The starting design is a 66-residue, three-helix minibinder set against a YbaK/aminoacyl-tRNA synthetase-associated domain-containing protein from Candidatus Curtissbacteria. All structures and outcomes here are computed predictions, not measurements.

Target sequence: MANLSQIRQYLQKNKIKHKVSDLGGEVYKVEDVIKVGVNPDEILKTLIVRSNVKEGLEFKDKYFAFVLRGKDRVDFKKVRRLLGDPSTSLRPSALRLRLEEVNCELARADEVKKVAGVPVGAVCPILLDIPIYIDKSAIDLKHINMGSGDLTKELEMDFADLLLAIGKYEVADLTQ

Starting binder: GEEEFEELDRELAELAAEMARKHGIEVTDEEIEAAREVIKAFRKEKGEQPSLKSAFILFLRNLPAQ

This is the structural model for those sequences.
């Protein structure tokens, strides 16, 4: 698990272009709701999911990171299908499970803190030590804004550079 | 007091949800409550509420699964 300082150091050492900035601002008027200049297509989120897997004779809970556009939602039917099939998951030696046997759900806030070391809303996929799946609808993004490991700061970078920084991931159909 | 700050957290979460609806995103009460919790966490860490723009960004980054 990694905080913002470690993520910045990693990106700087690997010469990966990025920008970290404060999420603060001065907009606090109701009429500004229509005028807020945020493009939902540039927002990327990382959700932590807990799922059972079968290893040998035991079921064990494992955590997975799903990276998707902020405006999209995880489809848990698709996720159960993905995680229950070893041929389509990042889980080596896992046994195939029937859909009814796959119990998966968003990790609770305390689990996110335990697994990622940051609060909900701040998760960054860079230096995250769990399997990472990226939604196919996010692959064509160019520039993105995402969690930085610090709830009060955002991380901006080109999507291609994010993929370089993550290194290991799988692309899958994850969203509704 | 803390009651007043929590009321503002809720108001910002509802405004962020309204902005999401203007972008064609359906929003549930459960998602608004999740956004309120993230806004509260931001306030506890930063010492002040996020701006409406930042609340909307936080809202989008935290839309849960349906």
């Amino acid at each position: 698990m990694a905080n913002l300082s470690q993520i910045r150091q990693y990106l700087q050492k690997n010469k990966i272009k990025h920008k970290v900035s404060d999420l603060g601002g001065e907009v606090y008027k109701v009429e500004d709701v229509i005028k807020v200049g945020v493009n939902p297509d540039e927002i990327l989120k990382t959700l932590i999911v807990r799922s059972n897997v079968k290893e040998g004779l035991e079921f064990k809970d494992k955590y997975f990171a799903f990276v998707l556009r902020g405006k999209d939602r995880v489809d848990f039917k698709k996720v159960r299908r993905l995680l229950g099939d070893p041929s389509t998951s990042l889980r080596p030696s896992a046994l195939r499970l029937r859909l009814e046997e796959v119990n998966c759900e968003l990790a609770r806030a305390d689990e996110v803190k335990k697994v990622a070391g940051v609060p909900v809303g701040a998760v960054c996929p860079i230096l995250l030590d769990i399997p990472i799946y990226i939604d196919k609808s996010a692959i064509d993004l160019k520039h993105i804004n995402m969690g930085s490991g610090d709830l009060t700061k955002e991380l901006e970078m080109d999507f291609a550079d994010l993929l370089l920084a993550i290194g290991k991931y799988e692309v899958a159909d994850l969203t509704q | 007091g803390e009651e007043e700050f929590e009321e503002l957290d809720r108001e910002l979460a509802e405004l962020a949800a309204e902005m999401a609806r203007k972008h064609g995103i359906e929003v549930t009460d459960e998602e608004i409550e999740a956004a309120r919790e993230v806004i509260k966490a931001f306030r506890k860490e930063k010492g002040e509420q996020p701006s409406l723009k930042s609340a909307f960004i936080l809202f989008l980054r935290n839309l849960p699964a349906q």

Helix 3 supplies much of the interface, lying across the target's nonpolar Leu23, Val33, Val36, Val38, Pro40 and Ile43, and the tail beyond it reaches target Lys45 and Arg73. Helix 1 shares the nonpolar surface, while helix 2 meets the target loop carrying Leu151 and Thr152.

## Trial 1: P64G

With P64G in the binder, the target is predicted to find it a far tighter partner. Neither residue does more than graze target Arg73 and Leu106, so glycine may help by freeing the tail's backbone from proline's restraint. Elsewhere, binder Phe56 gains target Pro40, and binder Arg61 gains target Gly121. The change is kept.

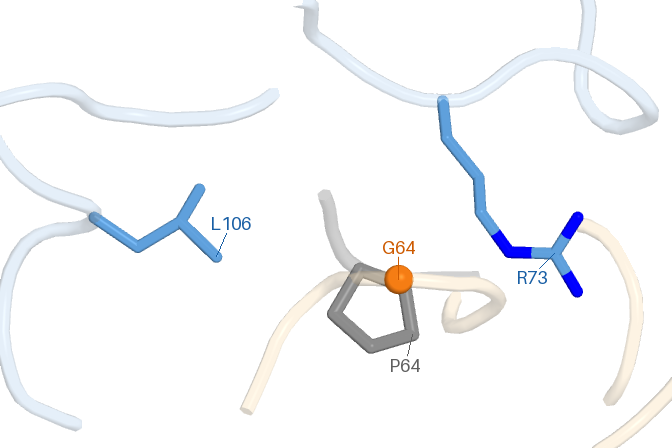
P64G near target Arg73 and Leu106, with the old side chain gray, the new residue orange and target residues blue. The close-ups each come from a single predicted structure, whose polar contacts are dashed; the text follows the consensus of the predictions, so the two can differ.

## Trial 2: H23F

Adding H23F to the running best should weaken predicted binding. Either ring rests on target Pro40 from helix 1, so the contacts do not explain the loss. Histidine stays.

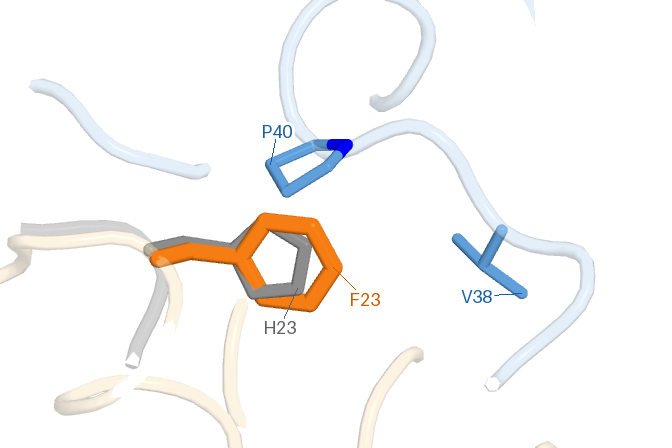
H23F beside target Val38 and Pro40.

## Trial 3: L52F

L52F leaves the modelled interaction essentially alone. Both side chains reach from helix 3 to target Val33, and the larger ring finds no additional partner. Leucine is retained.

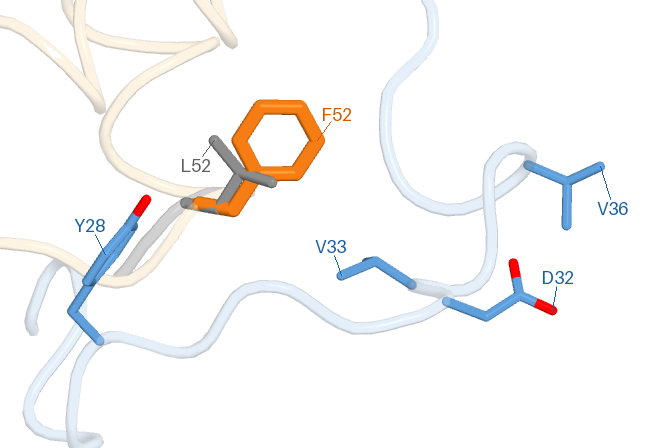
L52F with target Tyr28, Asp32, Val33 and Val36.

## Trial 4: N62Y

Per the model, N62Y probably lowers affinity. At the end of helix 3, asparagine lies against target Val120; tyrosine keeps that contact, hydrogen-bonds to the valine's backbone and touches target Gly121. These gains leave the result unexplained, and the change is dropped.

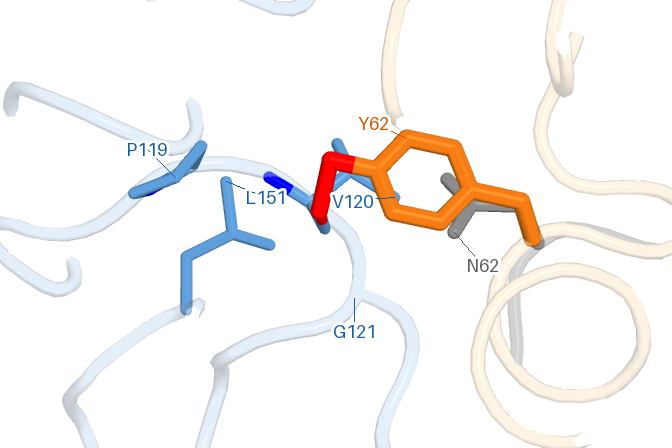
N62Y near target Pro119, Val120 and Gly121.

## Trial 5: G64V

With G64V, the binder is expected to bind far less tightly. Valine fits against target Leu47 and Leu106, which glycine only skims, and makes a backbone hydrogen bond with target Val74. However, binder Arg61 trades its packing on target Gly121 and Gly147 for Lys45. Since proline and valine both fare much worse than glycine, the tail probably needs a conformation that glycine adopts more easily. Glycine stays.

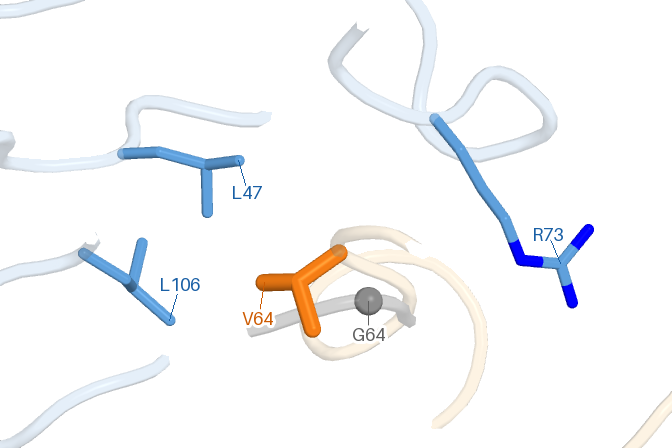
G64V among target Leu47, Arg73 and Leu106.

## Trial 6: E26D

Given E26D, the target is predicted to find the binder much the same partner. This binder loop residue hydrogen-bonds to target Arg73 through its backbone, which the shorter acid does too. The change is not carried forward.

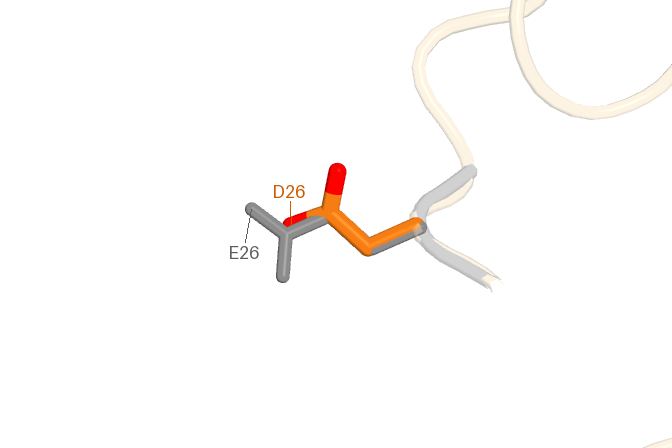
E26D in the binder, with no target residue near enough to draw.

## Trial 7: S54L

Adding S54L should make computed binding much weaker. Serine and leucine both meet target Leu23 from helix 3, but binder Phe42 now loses that same residue, and binder Arg61 loses target Gly147. Leucine probably crowds a closely fitted spot, so serine remains.

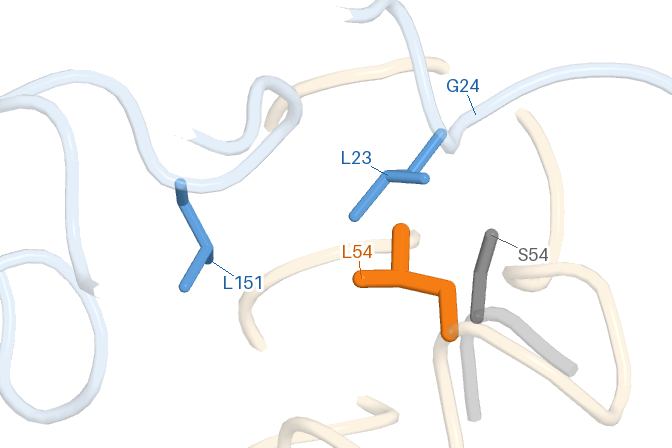
S54L with target Leu23, Gly24 and Leu151.

## Trial 8: L60M

The thing to know about L60M is that it strengthens the predicted interaction. Leucine in helix 3 touches target Pro40, Ile43 and Gly70; methionine keeps Ile43 and exchanges the others for Lys71. Binder Arg61 gains a salt bridge to target Glu154, and binder Asn62 a hydrogen bond to the backbone of target Val120. The flexible, unbranched side chain may let the helix settle better. L60M joins P64G in the running best.

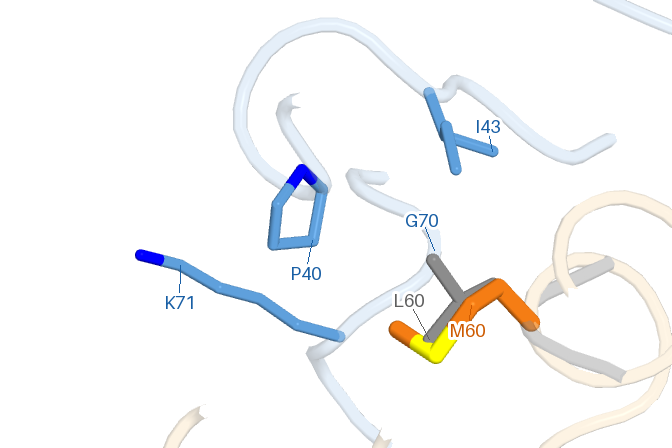
L60M among target Pro40, Ile43, Gly70 and Lys71.

## Trial 9: K46H

In the model, K46H probably does little to affinity. Histidine in helix 2 keeps target Thr152 and adds Gly24. It gives up a salt bridge to target Asp22 but also removes a like charge near target Lys153, and these effects may cancel. Lysine stays.

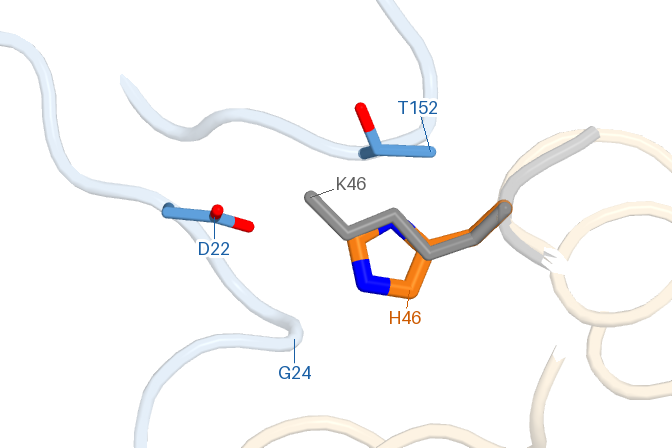
K46H near target Asp22, Gly24 and Thr152.

## Trial 10: F42L

With F42L, the binder is expected to hold about as tightly. This helix 2 position keeps target Leu151 and Thr152 but loses Leu23 and Gly24. Binder Leu58 picks up target Gly121 and Leu151, perhaps compensating. Phenylalanine is retained.

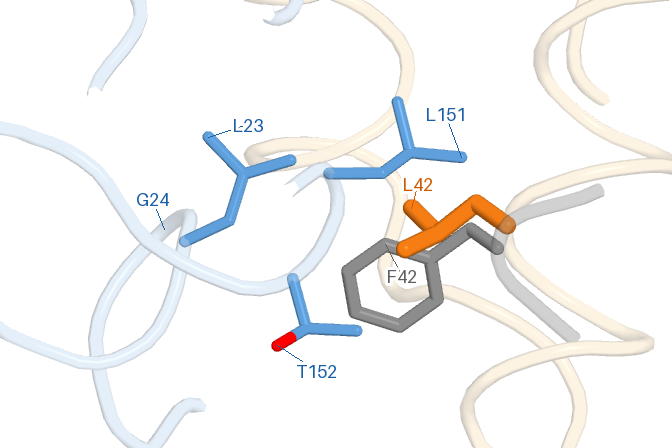
F42L with target Leu23, Gly24, Leu151 and Thr152.

## Trial 11: L63Y

If L63Y is built in, the target is predicted to find an about equally tight partner. The tail residue keeps its backbone hydrogen bond to target Lys45 and its place against Lys71 and Arg73. Tyrosine adds contact with target Asp72 and a hydrogen bond to Arg73, but binder Glu26 loses its own bond to that arginine, possibly an even trade. Leucine stays.

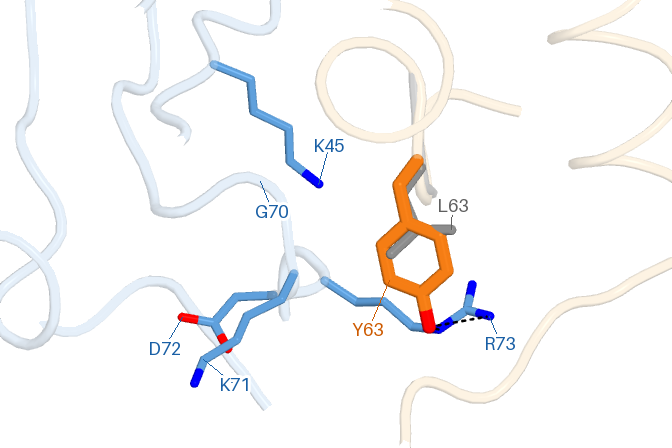
L63Y beside target Lys45, Lys71, Asp72 and Arg73.

## Trial 12: S51R

Adding S51R is expected to make binding weaker. In the loop before helix 3, serine touches target Tyr28; arginine instead reaches the target's Glu26 and hydrogen-bonds to its Asp22 backbone. Binder Asn62 loses its bond to target Val120. The long side chain may cost more to order than it returns, and the change is dropped.

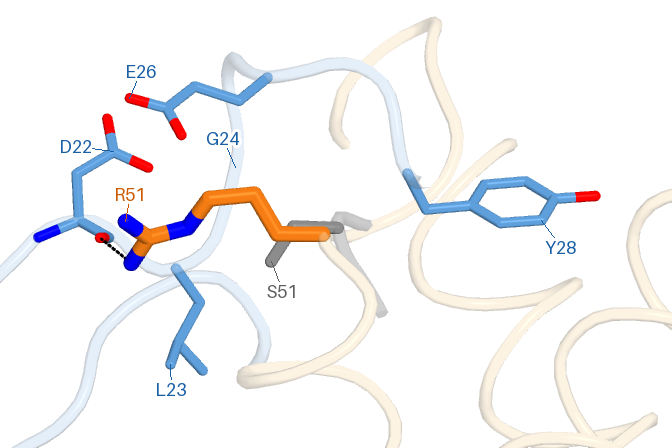
S51R near target Asp22, Glu26 and Tyr28.

## Trial 13: F56H

F56H weakens the modelled interaction. Phenylalanine in helix 3 covers target Val38 and Pro40, whereas histidine keeps only the valine, adding a hydrogen bond to its backbone. A smaller, polar ring seems a poorer match for this greasy patch, so phenylalanine remains.

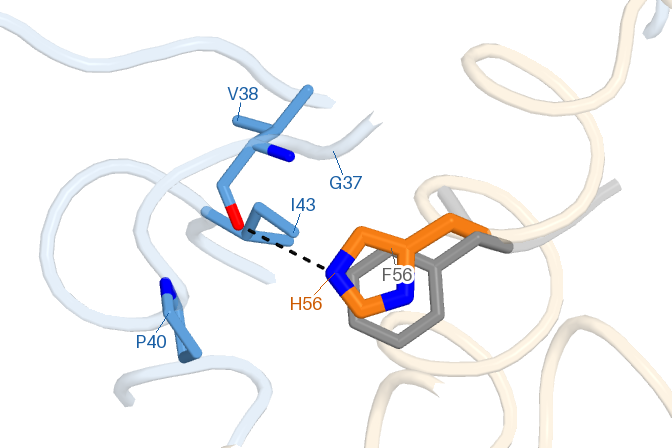
F56H with target Val38, Pro40 and Ile43.

## Trial 14: F42Y

By the model's estimate, F42Y lowers affinity. Tyrosine keeps target Leu151 and Thr152 and loses Leu23 and Gly24. Leucine loses the same contacts without evident penalty, so the likelier problem is accommodating the added hydroxyl. The change is set aside.

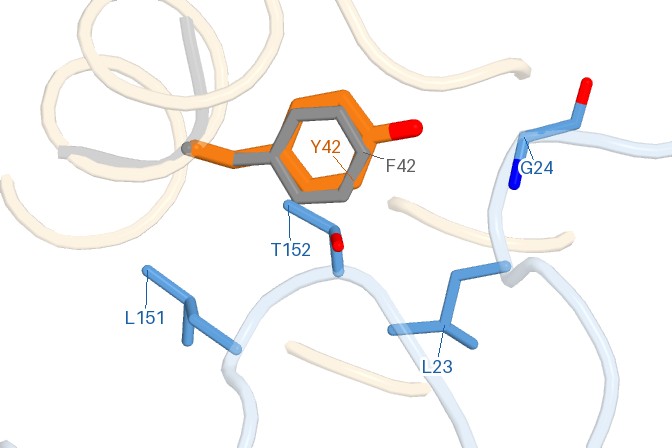
F42Y among target Leu23, Gly24, Leu151 and Thr152.

## Trial 15: M19N

With M19N, binding is expected to be about as tight. This helix 1 position shifts from target Val33 to Val36, and its tolerance of a shorter, polar residue suggests a modest role. Methionine stays.

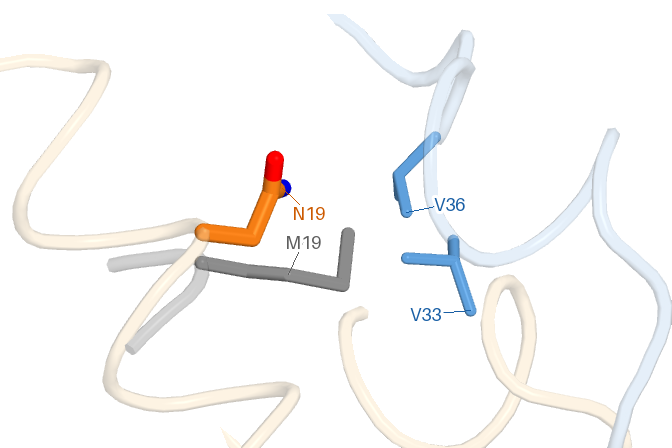
M19N beside target Val33 and Val36.

## Trial 16: L58P

If L58P is introduced, the target is predicted to find a far looser partner. Leucine only brushes target Leu23 and Leu151, so little direct contact is at stake. Proline lacks the amide hydrogen a helix needs and probably distorts helix 3. Consistent with that, binder Ile57 loses target Leu23, and binder Phe42 loses target Leu151. Leucine is retained.

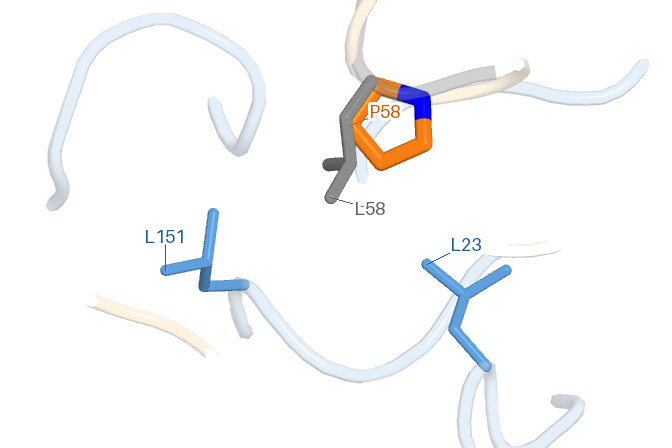
L58P near target Leu23 and Leu151.

## Trial 17: S54G

Adding S54G should tighten predicted binding. Glycine gives up serine's hydrogen bond to the backbone of target Leu23 and hardly touches that residue. Binder Ser51 now hydrogen-bonds there instead, including backbone to backbone, and binder Lys53 gains target Val36. Removing the side chain plausibly allows a closer approach, which also fits leucine's poor showing. The change is kept.

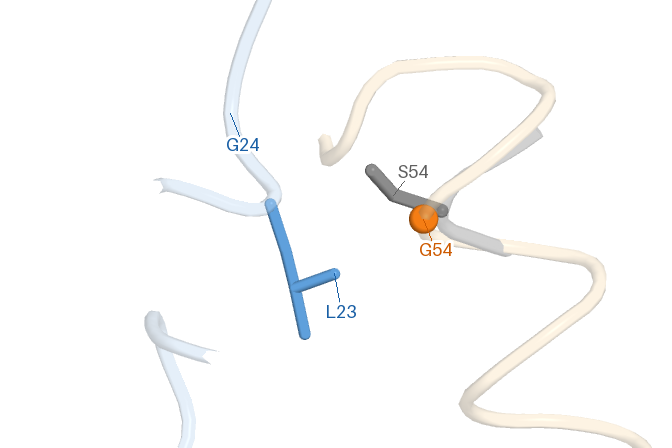
S54G beside target Leu23 and Gly24.

## The final design

The overall best is S54G/L60M/P64G, predicted to bind far better than the start, with a confidently modelled interface.

Final binder: GEEEFEELDRELAELAAEMARKHGIEVTDEEIEAAREVIKAFRKEKGEQPSLKGAFILFMRNLGAQ

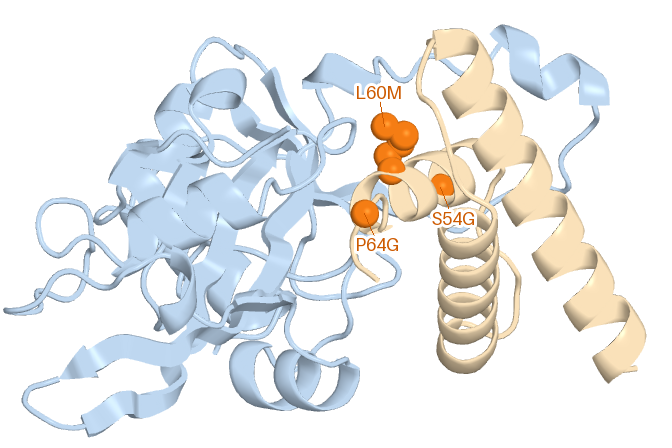
The final complex, with the target pale blue, the binder pale orange and the changes S54G/L60M/P64G as orange spheres.

## What this target wants

The predictions favor an intact helix 3 presenting a nonpolar face: binder Phe56 over target Val38 and Pro40, binder Ile57 against target Leu23 and Val38, and a flexible methionine at 60 against target Ile43 and Lys71. Polar contacts surround it, with binder Arg61 engaging target Glu154 and the backbones of Gly121 and Met146, and binder Ser51 bonding to the backbone of target Leu23. Binder position 42 suits phenylalanine or leucine against target Leu151 and Thr152.

They also favor glycine at binder positions 54 and 64, apparently for close approach and backbone freedom respectively. The changes tried at 19, 26, 46, 52 and 63 make little difference.

The choices most disfavored are leucine at 54, proline at 58, and proline or valine at 64. Smaller predicted penalties come with phenylalanine at 23, tyrosine at 42 or 62, arginine at 51 and histidine at 56. Against this target, letting the backbone settle appears to matter more than adding side-chain contacts.